# Fitting a nanobody to a Haloarcula TRAM domain-containing protein

A glycine has no side chain to offer, yet one glycine of this target takes hydrogen bonds from the nanobody on its bare backbone. It lies among strands and loops that mix small hydrophobic residues with acidic ones. The target is a TRAM domain-containing protein from Haloarcula, possibly just one domain of it, and the binder is a 116-residue nanobody (VHH).

Target sequence: MLKQQQRSCERASVVVSPMDDDGRMELRDVEADETYEVVDYIDSELATKLRSLSAGEAVNLELLSGSESGVFGAVRIESSGPSARFQ

Starting nanobody: EVQLVESGGGQVETGGSLRLSCQASGSVSTIKIMAWFRQRPGKEREFVATILAKDSSTTYGSSVKGRFTISRDNAKSTVYLQMNSLKPEDTAVYYCYAILTRGDSWGQGTQVTVSS

The two are predicted to dock like this:
């Protein structure tokens, strides 16, 4: 019997610490009231978008669990606002 | 599913004040975060202010901190943005935004124009 893998999850979050030079950022999951880190990104385009987020900014992230508890890789942003080019 | 409707936009002179309202309807108990964003002419949407549903804690964008205040009235399912000491660079369409238990919702936007 295979254990169901809980790898991808959405977390409604607020940025606590914006992305640093090593690519780490810290967020607070507002539902769980827990701080977590994102240390990896599905691609460079997503990493660039996330680097632009300010402390206190709300973002809804799809995440994959990393090797350590509380550490994740980001897969996508649900919304950070559409670009002006598309609106 | 949540609908957001902004109101209170308009034209005001530099140094003036406006108060925006955002009324939420539908499954309002699913709202986890409410926020205001704005889109200035020719720019991408940018973060203005955030308020958490759980504890009403707030955060602000650096260009508006000290001048704008986000607040809410849970009984009316309404979030406000009090904008003081307005400047021409605050001219933008202001959007209400909500992150829900699942997904998000955007309002239609309300125009704020600050004349010199």
């Amino acid at each position: 019997m295979l254990k169901q893998q809980q790898r991808s999850c959405e977390r409604a979050s607020v940025v606590v610490s914006p992305m640093d030079d090593d690519g780490r950022m810290e967020l607070r999951d507002v539902e769980a009231d827990e701080t977590y880190e994102v240390v990896d990104y599905i691609d460079s385009e997503l990493a660039t978008k996330l680097r632009s987020l300010s402390a206190g900014e709300a973002v809804n992230l799809e995440l994959l669990s990393g090797s350590e508890s509380g550490v994740f890789g980001a897969v996508r942003i649900e919304s950070s606002g559409p670009s002006a080019r598309f609106q | 599913e949540v609908q957001l409707v902004e109101s209170g936009g308009g034209q005001v002179e530099t140094g003036g004040s406006l108060r925006l309202s955002c009324q939420a309807s539908g499954s309002v108990s699913t709202i986890k975060i409410m926020a205001w964003f704005r889109q200035r002419p020719g720019k991408e949407r940018e973060f203005v202010a955030t308020i958490l549903a759980k504890d009403s804690s707030t955060t602000y964008g650096s260009s508006v901190k000290g001048r704008f205040t986000i607040s809410r009235d849970n009984a009316k399912s309404t979030v406000y943005l009090q904008m003081n000491s307005l400047k021409p660079e605050d001219t933008a369409v202001y959007y209400c935004y909500a992150i829900l238990t699942r997904g998000d919702s955007w309002g239609q936007g309300t125009q704020v124009t600050v004349s010199s």

Every structure here is a prediction, and every verdict on binding is drawn from those predictions, with nothing measured. Residues are numbered sequentially along each chain, not by an antibody scheme.

The glycine is the target's Gly56, held by Thr50 and Thr59 of the nanobody's CDR2 loop. In the starting model, CDR1 lies against the target's Ala12, Val30 and Glu31, while CDR3 reaches from Ala12 to Ser79. Each variant is built on the best design so far and compared with it. Every swap is in the nanobody.

## The surface around the target's Val30 and Ala12

What happens with Lys32→Arg/Leu52→Ala/Ile99→Val? Predicted affinity falls sharply. In the starting design, Lys32 in CDR1 forms a salt bridge with the target's Glu31, Leu52 in CDR2 rests on its Val30, and Ile99 in CDR3 covers its Ala12, Ala58, Val59 and Asn60. The variant has no reliable pose, so its contacts are unknown. Arginine keeps the charge, but the other swaps both trim hydrophobic side chains, which may loosen the fit.

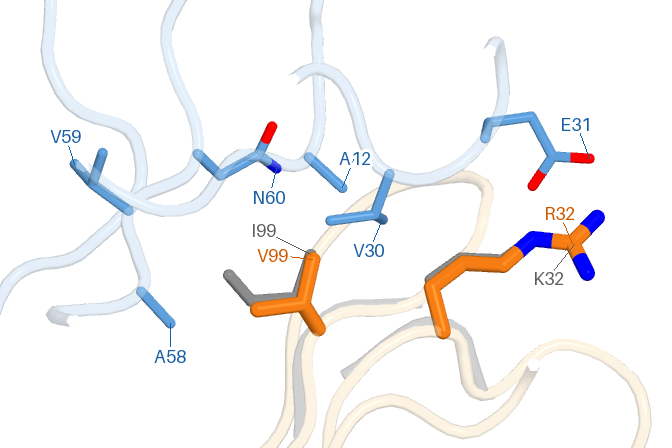
Ile99→Val and Lys32→Arg laid onto the earlier pose, with old side chains gray, new ones orange, and target residues such as Ala12, Glu31 and Ala58 blue. Each close-up shows one of several predicted models, with close polar atoms joined by dashes; a bond that most other predictions lack is treated as absent in the text.

How does Leu52→Phe fare alone? It ranks worse. Leucine's contact with the target's Val30 gives way to a model too uncertain to read. Both side chains are hydrophobic, so the likely difficulty is the size or flat shape of the ring.

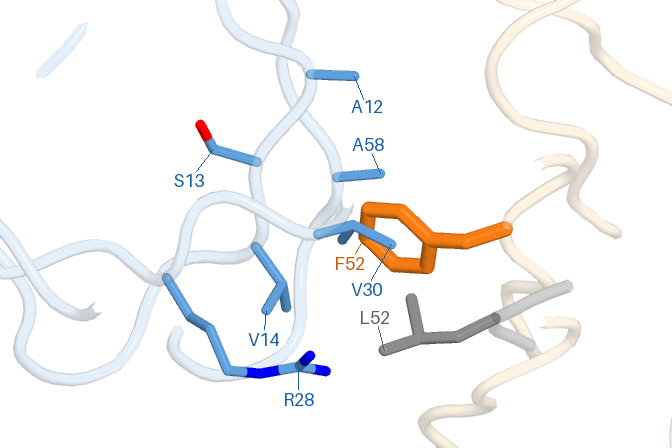
Leu52→Phe near the target's Val14, Arg28 and Val30.

And Leu52→Met/Lys54→Phe/Asp104→Leu? This variant is far inferior by the score. Before the swaps, Leu52 meets the target's Val30, Lys54 in CDR2 grazes its Val30, Glu31 and Asp33, and Asp104 in CDR3 lies against its Ser79. Afterward, no dependable pose emerges. Putting oily groups in place of charged ones may suit these polar surroundings poorly, though no single swap can be blamed.

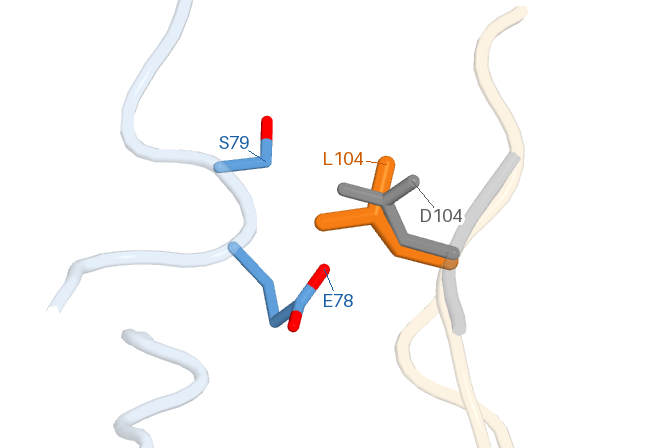
Asp104→Leu laid onto the earlier pose, beside the target's Glu78 and Ser79.

What does Ile99→Tyr do? It is predicted to diminish binding greatly. Isoleucine fits against the target's Ala12, Ala58, Val59 and Asn60, whereas the tyrosine variant cannot be placed with confidence. A long ring with a polar tip is probably too much for a spot that a compact aliphatic side chain already fills.

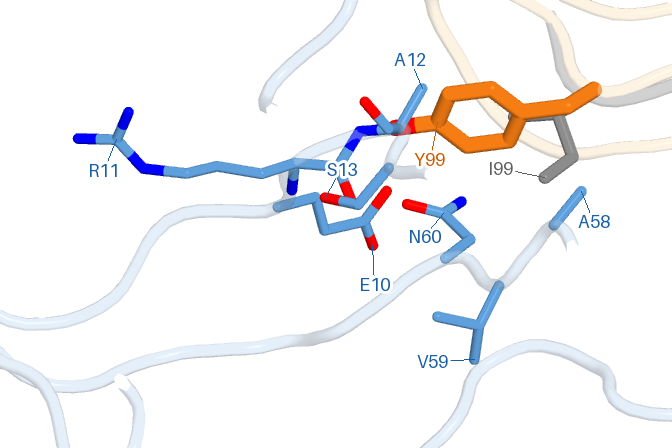
Ile99→Tyr laid onto the earlier pose, among the target's Ala12, Ala58, Val59 and Asn60.

Where does Lys32→Asn/Leu52→Lys/Asp104→Trp land? It ranks far worse, with no trustworthy pose. Asparagine cannot form Lys32's salt bridge to the target's Glu31, lysine brings a charge where Leu52 met the target's Val30, and tryptophan adds bulk where Asp104 met the target's Ser79. Any of these could contribute.

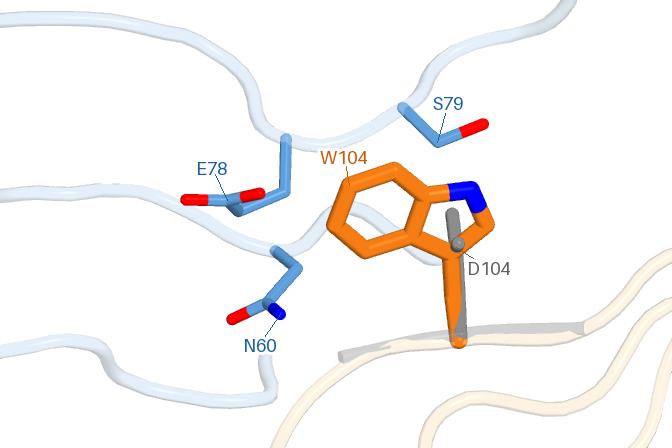
Asp104→Trp laid onto the earlier pose, near the target's Asn60, Glu78 and Ser79.

What about Lys32→Leu? Predicted affinity rises. The salt bridge to the target's Glu31 disappears, but leucine still lies against that residue and now reaches the target's Ala12 as well. An exposed salt bridge is often worth little, since water solvates both charges well, and covering a small hydrophobic residue plausibly pays more. Leu32 is carried forward.

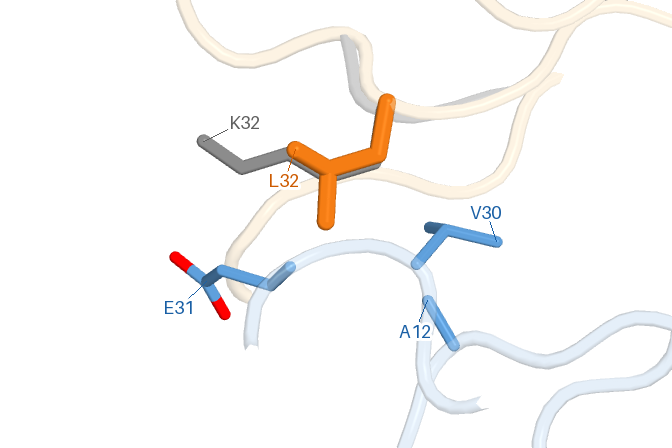
Lys32→Leu beside the target's Ala12, Val30 and Glu31.

## CDR3 and the target's Glu10 and Glu78

How does the design respond to Met34→Val/Ser57→Ala/Asp104→Ser? The combination is predicted to boost binding greatly. Position 34 in CDR1 and position 57 in CDR2 make no lasting contact with the target, before or after. Asp104, which by now hydrogen-bonds to the target's Ser79, becomes a serine bonded to the target's Glu78. Removing a negative charge beside a glutamate and supplying a hydroxyl makes chemical sense, but the other swaps could help by shaping the loops, so the credit stays shared. All three join Leu32 in the best design so far.

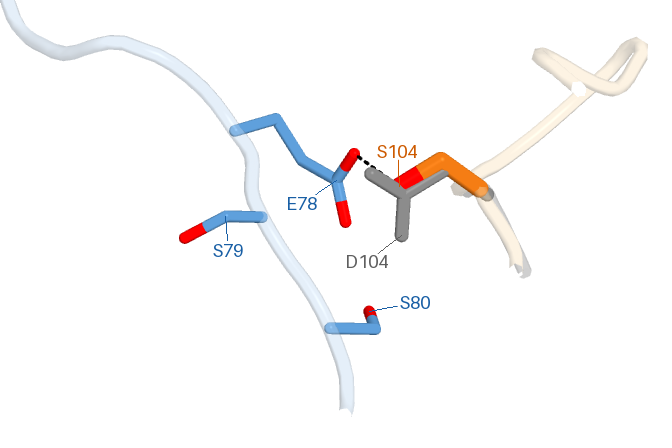
Asp104→Ser next to the target's Glu78, Ser79 and Ser80.

What comes of Arg102→Thr/Gly103→Pro/Ser104→Asn, all in CDR3? Predicted affinity drops steeply, and the pose becomes uncertain. In the best design so far, Arg102 brushes the target's Glu10, the backbone of Gly103 hydrogen-bonds to that glutamate, and Ser104 bonds to the target's Glu78. Proline stiffens a loop and lacks a backbone NH to donate, so it could disrupt the link to Glu10, although its effect is not isolated.

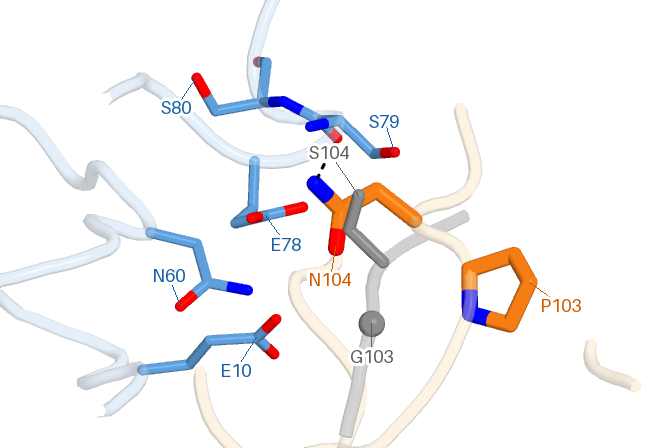
Ser104→Asn and Gly103→Pro near the target's Glu10, Glu78 and Ser79.

Suppose the swaps are Leu52→Ile/Arg102→Thr/Ser104→Asn instead? By the score, the variant is much inferior. Ile52 keeps the target's Val30 and adds its Val14, and the nanobody's Asp55 gains a salt bridge to the target's Arg28. In CDR3, however, Thr102 has no steady contact, Gly103 loses its bond to the target's Glu10, and Asn104 bonds to the backbone of the target's Glu78. The gains in CDR2 apparently do not offset the changes in CDR3.

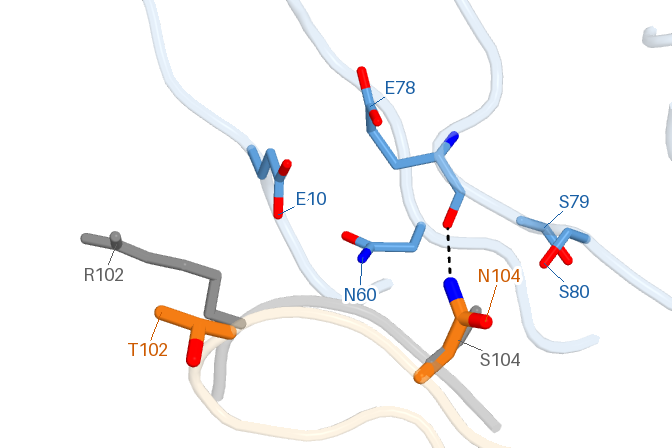
Ser104→Asn and Arg102→Thr with the target's Glu10, Asn60 and Glu78.

What is the effect of Val34→Thr/Ser56→Gly/Arg102→Thr? It ranks much worse. The nanobody's positions 34 and 56 still have no stable contact with the target, Thr102 skims the target's Glu10 as arginine did, and Ser104 even gains a backbone hydrogen bond to the target's Ser80. The contacts do not explain this result. Losing a positive charge near Glu10, or making the loops less stable, are possibilities only.

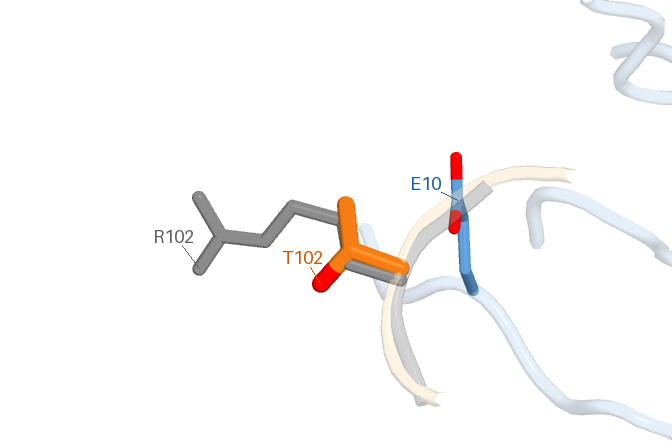
Arg102→Thr beside the target's Glu10.

## The strands and the loops that flank them

How does Thr50→Ser/Tyr97→Asp/Ile99→Val compare? Predicted affinity falls a long way, and no convincing pose remains. Thr50 had bonded to the backbone of the target's Gly56, Tyr97 in CDR3 had lightly touched its Asn60 and Glu78, and Ile99 had covered the strand surface around its Ala58. Serine and valine each give up a methyl group, while aspartate brings a negative charge near Glu78. Looser packing and repulsion could both be involved.

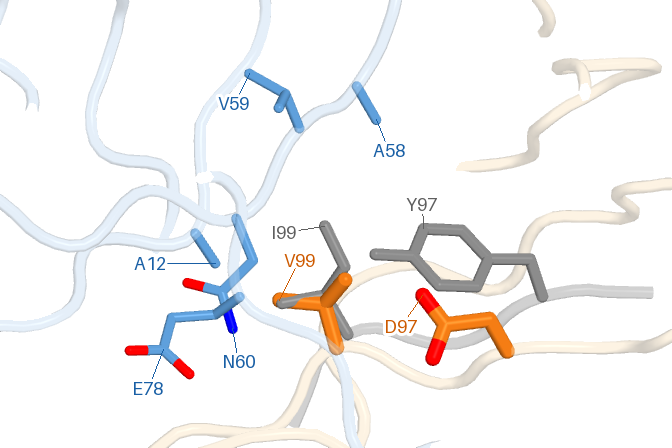
Ile99→Val and Tyr97→Asp near the target's Ala12, Ala58, Asn60 and Glu78.

What does Ile33→Val, in CDR1, do on its own? It is predicted to diminish binding severely. Isoleucine spans the target's Ala12, Ser13, Val30 and Ala58, while valine retains only Val30. The side chains differ by a single carbon, and that extra reach seems to be what lets position 33 sit against the strands.

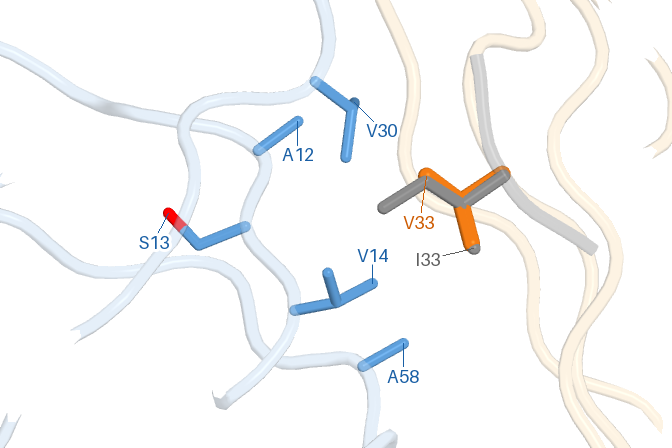
Ile33→Val among the target's Ala12, Ser13, Val30 and Ala58.

And Ser104→Asn by itself? This variant ranks far worse. Serine's hydrogen bond to the target's Glu78 is replaced by one to that residue's backbone. A bond survives, so its mere presence is not enough, and the short hydroxyl probably fits here in a way the longer amide cannot. This swap could also account for much of the loss in the earlier variants that contained it.

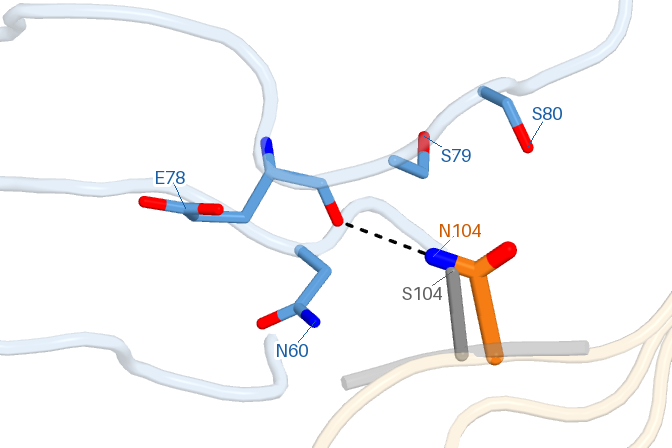
Ser104→Asn beside the target's Glu78, Ser79 and Ser80.

What follows from Leu32→Gly/Ile33→His/Lys54→Val? Predicted affinity plunges, and the model offers no firm placement. Glycine removes the side chain that lay on the target's Ala12 and Glu31, and histidine puts a polar ring where Ile33 fitted between the target's Ala12, Val30 and Ala58. Lys54 had only grazed the target's Val30 and Asp33, which makes the CDR1 swaps the likelier causes.

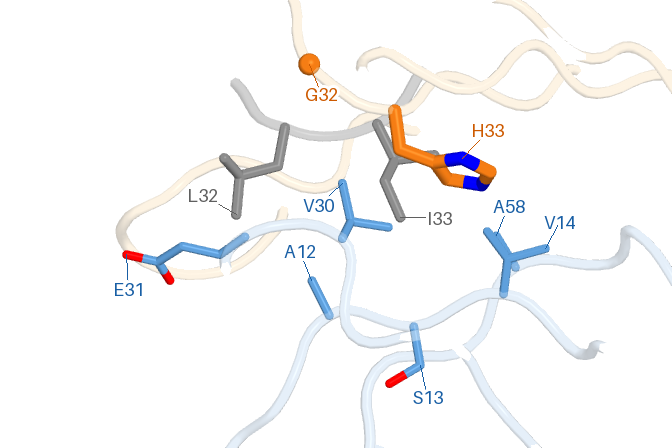
Ile33→His and Leu32→Gly near the target's Ala12, Val30, Glu31 and Ala58.

Now consider Leu32→Phe/Thr59→Ser/Thr101→Ile: which way does it go? It is far inferior by the score, and its pose is unresolved. Phenylalanine enlarges the side chain that met the target's Ala12 and Glu31. Serine keeps the hydroxyl of Thr59, which both bonds to and leans on the target's Gly56, but drops the methyl. Thr101 in CDR3 had only a faint contact with the target's Glu31, a poor partner for isoleucine. These effects cannot be separated.

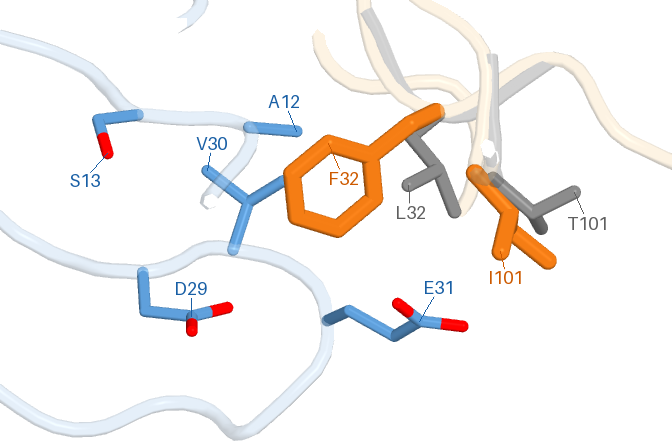
Leu32→Phe and Thr101→Ile laid onto the earlier pose, near the target's Ala12, Val30 and Glu31.

What of Ile33→Pro/Thr59→His/Leu100→Tyr? Predicted binding weakens greatly, with no credible pose to inspect. Proline lacks Ile33's reach across the target's Ala12, Ser13, Val30 and Ala58, and histidine is unlikely to reproduce Thr59's close bond to the target's Gly56. Tyrosine also adds bulk in CDR3, where Leu100 just skimmed the target's Ala12.

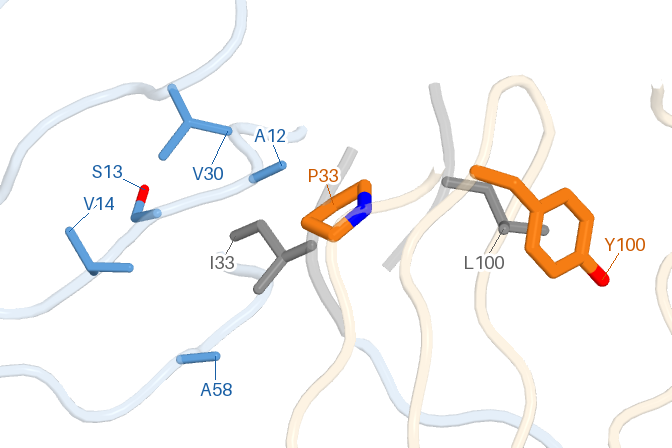
Ile33→Pro and Leu100→Tyr laid onto the earlier pose, by the target's Ala12, Ser13, Val30 and Ala58.

How do the rings of Ile33→His/Leu52→Tyr/Gly103→His fare? The variant ranks far worse and cannot be positioned reliably. Ile33 and Leu52 both rested on the target's Val30, and rings at both positions may crowd it, in keeping with the result for Leu52→Phe. Histidine at 103 might also hinder the backbone shape that let glycine bond to the target's Glu10.

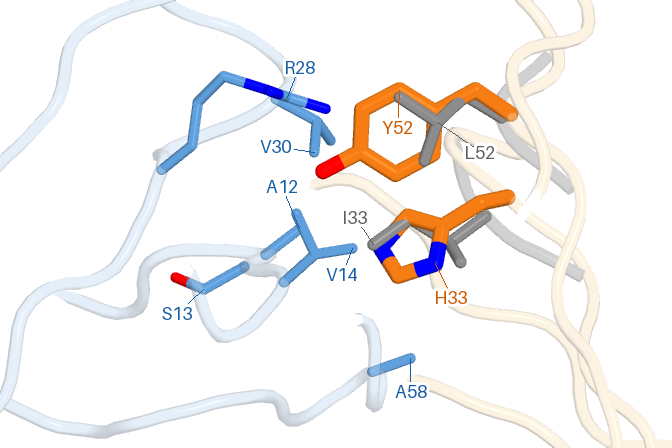
Ile33→His and Leu52→Tyr laid onto the earlier pose, around the target's Val14, Arg28, Val30 and Ala58.

What results from Thr50→Ser/Leu100→Ile/Arg102→Glu? Predicted affinity falls heavily, and again the pose is in doubt. Serine could in principle keep Thr50's bond to the target's Gly56, and Leu100 had only a slight contact with the target's Ala12. Glutamate at 102 reverses the charge next to the target's Glu10, so repulsion is a reasonable suspect, though it is not tested alone.

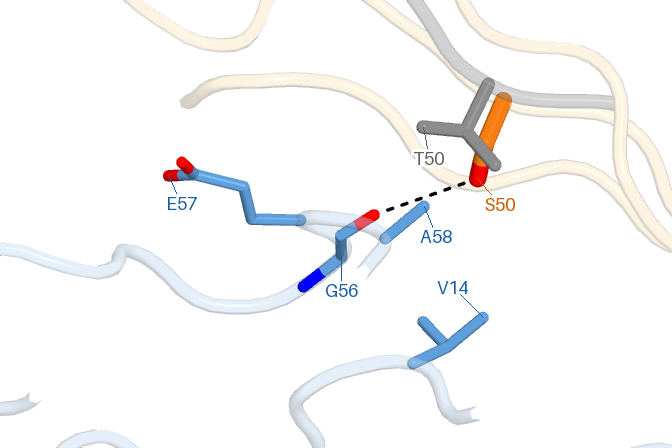
Thr50→Ser with the target's Val14, Gly56, Glu57 and Ala58.

## The whole interface

The best design overall carries Lys32→Leu/Met34→Val/Ser57→Ala/Asp104→Ser. It ranks far better than the start, and its interface is predicted with confidence.

Final nanobody: EVQLVESGGGQVETGGSLRLSCQASGSVSTILIVAWFRQRPGKEREFVATILAKDSATTYGSSVKGRFTISRDNAKSTVYLQMNSLKPEDTAVYYCYAILTRGSSWGQGTQVTVSS

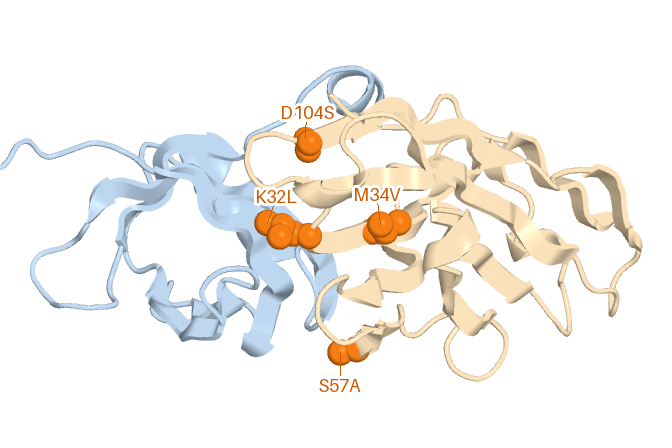
The final complex, with the target pale blue, the nanobody pale orange, and side chains that differ from the start as orange spheres.

So what does this target want from a binder? The predictions favor closely fitted aliphatic side chains over the target's Ala12, Val30 and Ala58. On the nanobody, that means leucine over lysine at 32, isoleucine over valine at 33, leucine over phenylalanine at 52, and isoleucine over tyrosine at 99. Each of these preferences rests on a single swap.

Around that core, the predictions favor small polar partners: Thr50 and Thr59 for the backbone of the target's Gly56, the backbone of Gly103 for its Glu10, and Ser104 for its Glu78. Of these positions, only 104 is tested alone, with serine far ahead of asparagine. Val34 and Ala57 come along with Ser104, and their own worth is unknown.

The framework completes the modelled interface, though no swap probes it. The nanobody's Phe37 and Phe47 lie against the target's Glu57, while its Gln39, Arg45, Tyr95 and Trp106 gather around the target's Phe86.

The predictions argue against rings at the nanobody's positions 52 and 99, a shorter side chain at 33, and an amide at 104. Less directly, they caution against replacing Arg102 or Gly103, and against placing negative charge near the target's Glu10 and Glu78.